Client: What surface does this 81-residue minibinder cover on its target, the bacterial junction-cutting nuclease RuvC?

Target: MVIIGIDPGLNKLGFGLIKKDGKDFEVLDYGVIRPPSRYSFQNKLGYLHNELKKIFEKFNPEITVIEEIYVGKNLKVALKVGQVIGIAIGISFEKNTKIFLISPREVKKNIVGKGGATKEQVKFMVEKLLNIKDIKNFDESDGLAIALSYLYLEKNDLLHIR

Starting binder: MKSKEEKEAIKKVRKVIKEAPKEQNFKLALHFLVLVKFNGKEYPEYNKGLLEALLEIPESKFETKKQYKIVKKKAKELLAQ

Predicted complex (target, then binder):
């Protein structure tokens, strides 16, 4: 079973891939897609589409978890990020993955136990849960955290605990 | 005498719980319970080790008695399967 977590963003798209085919969950890959800053909005979307499609082709995830937009900050940015989410959904659908949307607050609650958790707390938990050292930045750990959140989604209430 | 896989699982849980801040141990323990559920019947000795180690975590490692009781209850339920 392969799960991809997506932290959508126009200038930085974080992703994390985890696998379960042995006795433990393992990291397959993680990183950040960064379109060139000089690209127009449309060319950034095209860049994100192409790079994300390559990742889906390489790893063939069965499950896609996408972090939802935080609308209360900047409406124009939120609308643009919504289009990045649309690209991720489109690729996920084309590849016949199961698609889940999750809020930033829910990711933090699932991984750390509180919706107001800091990025450092999220990074610590990701590193411990996946046995990784020294993740370089929060965008990388956020992608993995979103993937791990699948384990705690209401539809997969494996422990009947929230 | 415990199997190699069982001993490996016990060492993993003990190390993770020992190294983590107290406030993170509940979520770390829940992760091991989730792992047991995903393993199902495929890794019985490894799962047994995970559950035994979770049952041996002292209450002092958790922020609340409720957290401790939840982990112990779920570990006992899974071990009985």

Consultant: It covers a largely hydrophobic patch of helices and the lysine-rich loop beside it. All structures and outcomes here come from comparing computed models, and none is measured. Each step is judged against the template, meaning the best design so far.

Client: Binder His31, in helix 2, rests against target Leu129. Should His31Arg go into affinity maturation?

Consultant: Not on this showing; predicted binding falls sharply. No reliable bound arrangement emerges, so I can only infer that a long, charged side chain fits poorly in this setting.

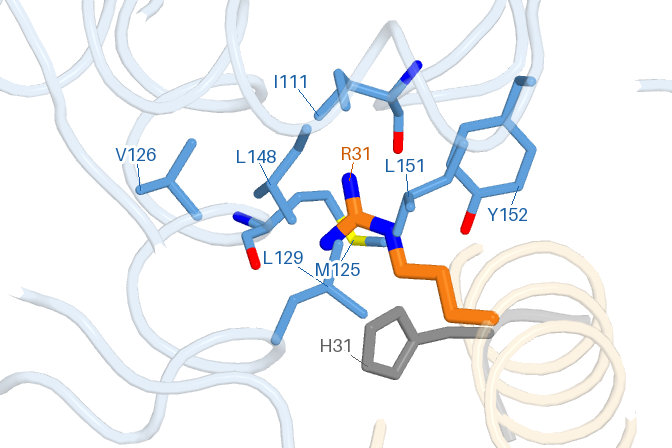
His31Arg overlaid on the earlier pose near target Met125, Leu129 and Tyr152, with the old side chain gray, the new one orange and target residues blue. Here and below, any dashes link polar atoms that lie close in one sampled model; only those that persist from model to model count as bonds in the text.

Client: In helix 2, Leu28 touches target Met125 and Leu129, and Leu33 touches target Leu159. Which way does Leu28Phe/Leu33Tyr push binding?

Consultant: Downward, in the prediction. Phe28 adds target Phe124 and Lys128, but Tyr33 finds no lasting partner. Neither swap can be blamed alone.

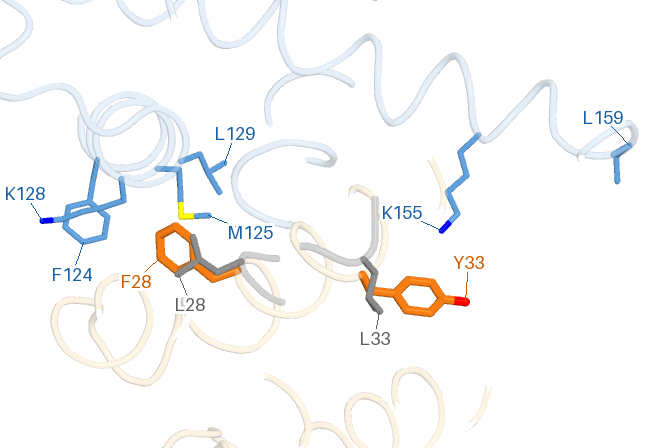
Leu28Phe/Leu33Tyr with target Phe124, Met125, Leu129 and Leu159.

Client: Lys12, in helix 1, forms a salt bridge with target Asp24. How does Lys12Arg alter recognition?

Consultant: Predicted recognition improves, and this becomes the template. Arg12 keeps the bridge and hydrogen-bonds to the backbone of target Lys128 and Leu129. Its branched tip probably helps by linking both parts of the site.

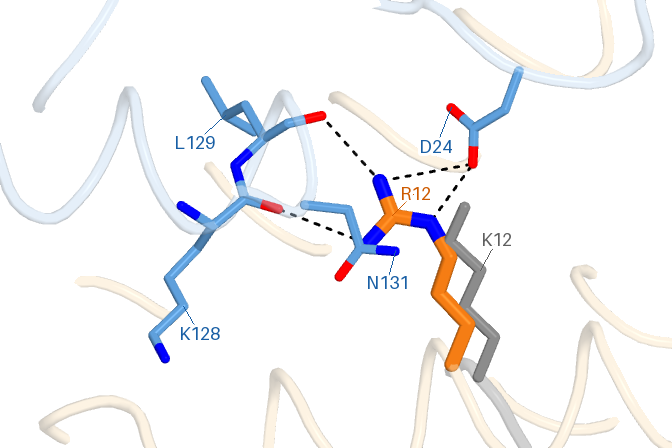
Lys12Arg with target Asp24, Lys128 and Leu129.

Client: Gln24, in helix 2, lies against target Phe124 and Met125. Is the Gln24Leu version a better binder?

Consultant: Yes, it is predicted to be, and the swap is kept. Leu24 has the same partners, whose oily side chains presumably suit leucine better than a polar amide.

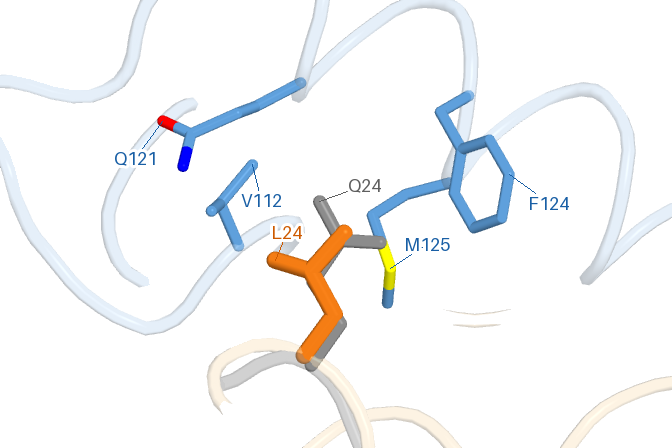
Gln24Leu with target Phe124 and Met125.

Client: Asn39, in helix 2, hydrogen-bonds to target Lys20 and the backbone of target Lys23. Were the binder to carry Asn39Glu, how would it fare?

Consultant: Worse than the template, by prediction. Glu39 forms a salt bridge with Lys20 but loses the backbone bond, perhaps because glutamate lacks asparagine's hydrogen-bond donor.

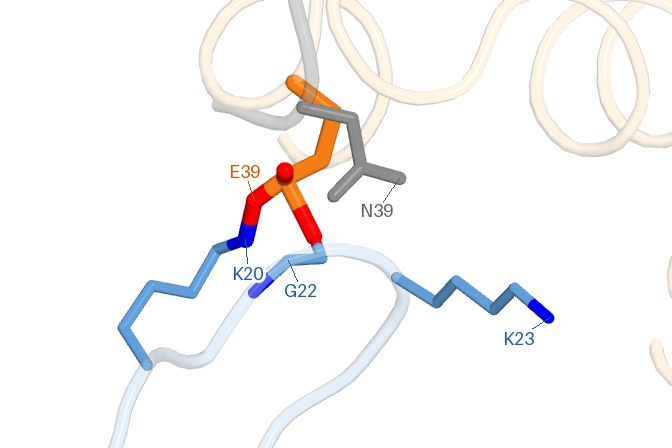
Asn39Glu with target Lys20, Gly22 and Lys23.

Client: Lys27, in helix 2, bonds to the target's Asn110 backbone and touches its Val112 and Gly113. How does Lys27Ala affect the favourability of binding?

Consultant: The computed favourability is about the same, so the template stands. Ala27 meets target Val112 and Met125, and the lost bond appears dispensable.

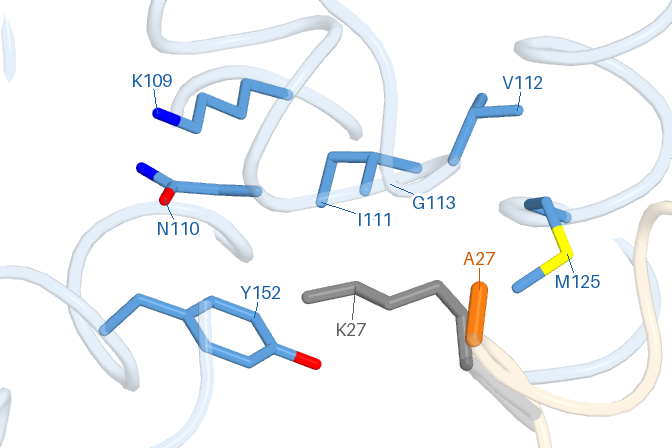
Lys27Ala with target Asn110, Val112 and Met125.

Client: Phe26, in helix 2, has no consistent target contact in the template. Should Phe26Ala go into affinity maturation?

Consultant: It is optional; predicted binding hardly changes, and the template keeps Phe26. Ala26 only grazes target Ile161, suggesting that this position contributes little.

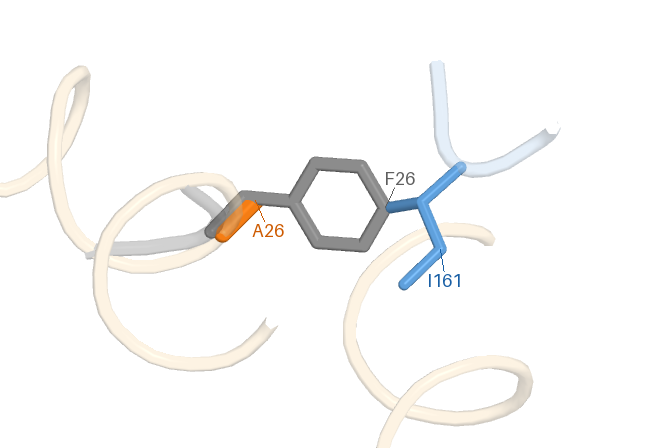
Phe26Ala with target Ile161.

Client: Val34, in helix 2, touches target Leu159. In which direction does Val34Leu push binding?

Consultant: Modelled binding stays put, so valine remains. Leu34 also reaches target Leu151, Tyr152 and Leu158, but binder Leu30 loses target Leu159, so gains and losses may cancel.

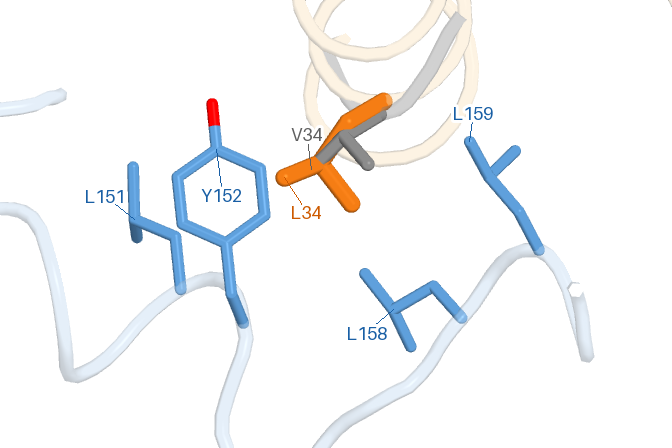
Val34Leu with target Leu151, Tyr152, Leu158 and Leu159.

Client: Binder Lys27 bonds to the target backbone at Asn110, and Lys74, in helix 4, does so at Leu159. How does Lys27Ala/Lys74Arg alter recognition?

Consultant: Predicted recognition is essentially unchanged, and the pair is left out. Ala27 sits against target Val112 and Met125, and Arg74 against target Leu158 and Ile161. Neither backbone bond seems essential.

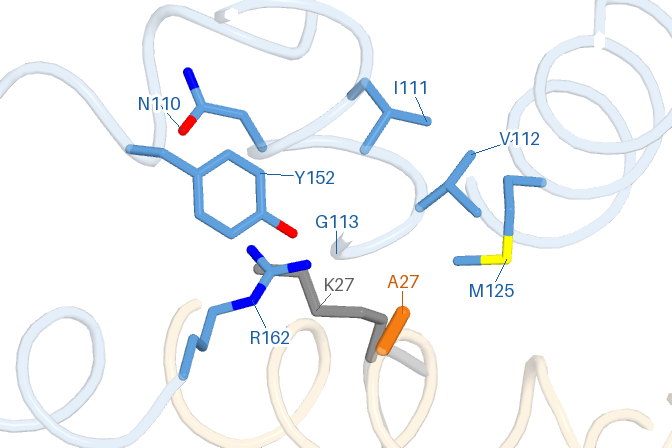
The Lys27Ala swap of this pair, with target Asn110, Val112 and Met125.

Client: Leu35, in helix 2, nestles against target Lys20, Asp24 and Phe25. Does Leu35Tyr make a better binder?

Consultant: No, a poorer one is predicted. Tyr35 keeps Phe25, reaches target Leu151 and bonds to the backbone of target Leu129, but gives up Lys20 and Asp24. The larger ring may fit that loop less well.

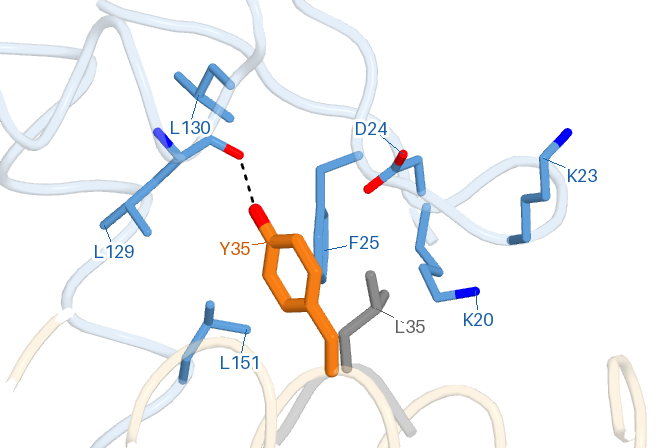
Leu35Tyr with target Lys20, Asp24, Phe25, Leu129 and Leu151.

Client: Back at binder Val34, next to target Leu159, how would Val34Ile fare?

Consultant: It is expected to be on par with the template, which stays. Ile34 adds target Tyr152, but again a larger aliphatic side chain seems to offer no net gain.

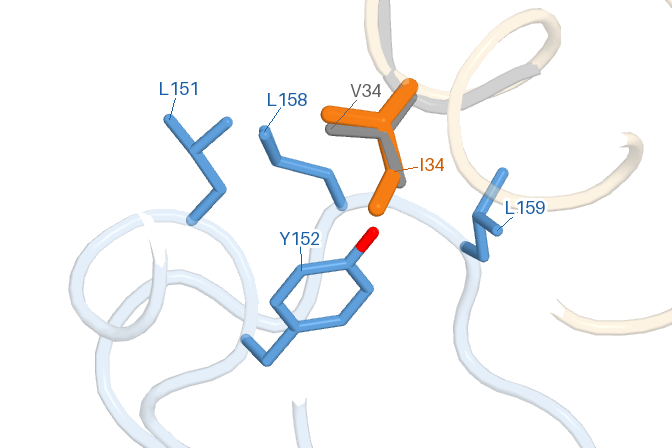
Val34Ile with target Tyr152 and Leu159.

Client: Binder Lys27 contacts target Asn110, Val112 and Gly113, while binder Leu33 touches target Leu159. What does Lys27Met/Leu33His do to the favourability of binding?

Consultant: Little, as computed, so neither swap is kept. Met27 retains Val112 and Gly113, and His33 shifts to target Leu158. Both positions appear fairly tolerant.

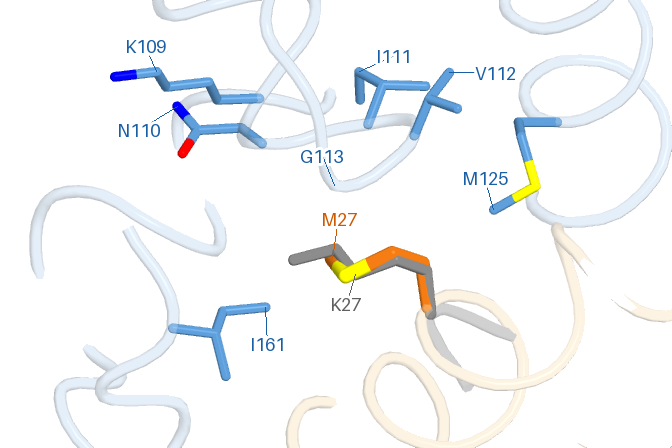
The Lys27Met swap with target Asn110, Val112 and Gly113.

Client: Binder Asn39 still hydrogen-bonds to target Lys20 and the Lys23 backbone. Should Asn39Ile go into affinity maturation?

Consultant: No; it is predicted to undermine binding severely. Ile39 touches Lys23 but makes neither bond. Together with the glutamate result, this suggests that the loop needs an amide able to both donate and accept hydrogen bonds.

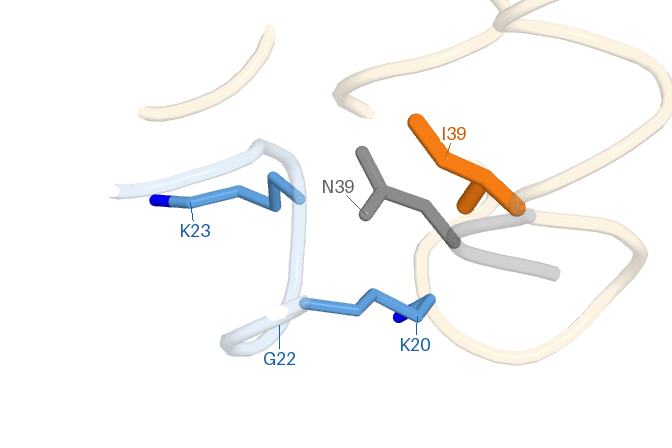
Asn39Ile with target Lys20, Gly22 and Lys23.

Client: Binder Lys27, besides bonding to target Asn110, lies near the like charge of target Arg162. Which way does Lys27Arg push binding?

Consultant: Neither way appreciably, in the prediction, so lysine stays. Arg27 leans on target Val112 and Met125 without the backbone bond, much as alanine does. Charge seems to matter little here.

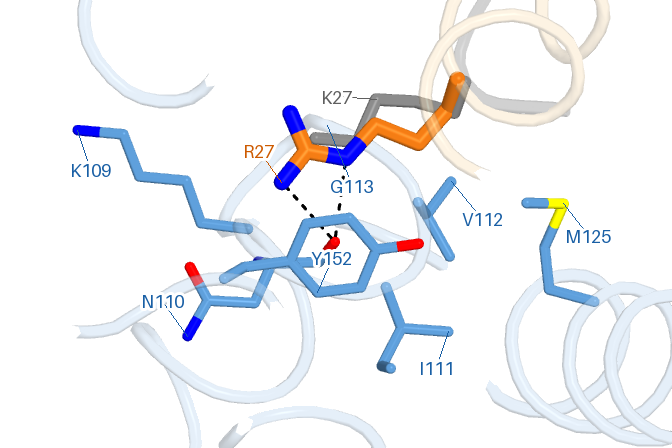
Lys27Arg with target Asn110, Val112 and Met125.

Client: Phe38, in helix 2, touches target Met1, Phe25, Leu151 and Leu158. How does Phe38Leu alter recognition?

Consultant: Modelled recognition improves, and the swap joins the template. Leu38 keeps only Phe25 and Leu158 at this step, so the contacts don't explain the gain. A smaller hydrophobic side chain may simply settle in more easily.

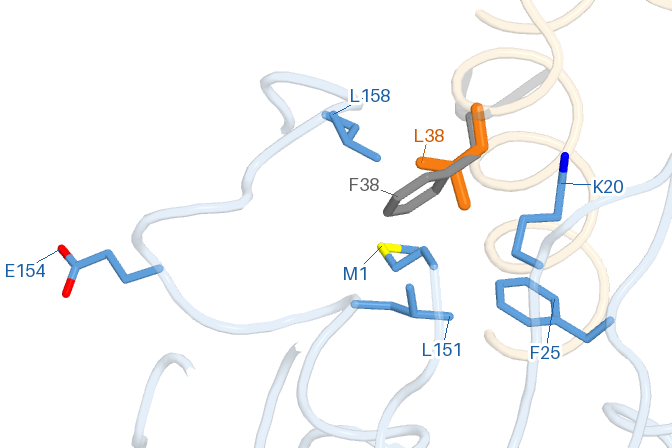
Phe38Leu with target Met1, Phe25, Leu151 and Leu158.

Client: Binder Lys27 bonds to the target's Asn110 backbone. Binder His31 now touches target Phe25 and Leu129 and hydrogen-bonds to target Tyr152. Is Lys27Ala/His31Arg a better binder than the template?

Consultant: Yes, by prediction, and both swaps are kept. Ala27 meets target Val112 and Met125. Arg31 lies along Leu129 and Tyr152 and bonds to the backbone of target Lys109 and Asn110.

On earlier templates, Lys27Ala alone is neutral and His31Arg alone is very damaging. Removing Lys27 may free the Asn110 backbone for arginine and spare it a neighbouring positive charge. However, Arg12, Leu24 and Leu38 are also new since the first step, so that explanation remains an inference.

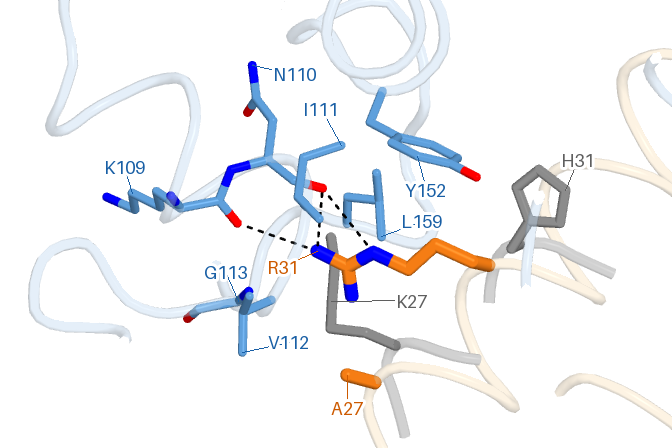
Lys27Ala/His31Arg with target Lys109, Asn110, Val112 and Tyr152.

Client: Which design is best overall?

Consultant: That last one, carrying Lys12Arg/Gln24Leu/Lys27Ala/His31Arg/Phe38Leu. It is predicted to bind far better than the starting binder, and its interface is modelled with confidence.

Final binder: MKSKEEKEAIKRVRKVIKEAPKELNFALALRFLVLVKLNGKEYPEYNKGLLEALLEIPESKFETKKQYKIVKKKAKELLAQ

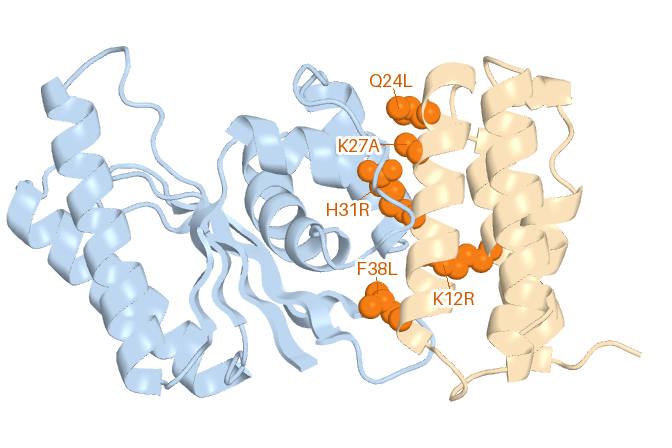
The final complex, with the target pale blue, the binder pale orange and side chains that differ from the start as orange spheres.

Client: So what does this target want from a binder?

Consultant: The predictions favor an interface carried mainly by helix 2, with medium-sized hydrophobic side chains: Leu24 on target Phe124 and Met125, Leu28 on target Met125 and Leu129, and Leu35 and Leu38 on target Phe25.

Around these, they favor polar groups that reach the target's backbone. Asn39 holds the target loop at Lys23, Arg12 links target Asp24 to Lys128 and Leu129, and Arg31, accompanied by Ala27, reaches target Lys109 and Asn110. Binder positions 26 and 34, and 27 on its own, tolerate the swaps tried.

The predictions argue against glutamate or isoleucine at binder position 39, tyrosine at 35, the Phe28 and Tyr33 pair, and probably Arg31 beside Lys27. Extra bulk or extra contacts alone do not promise better predicted binding.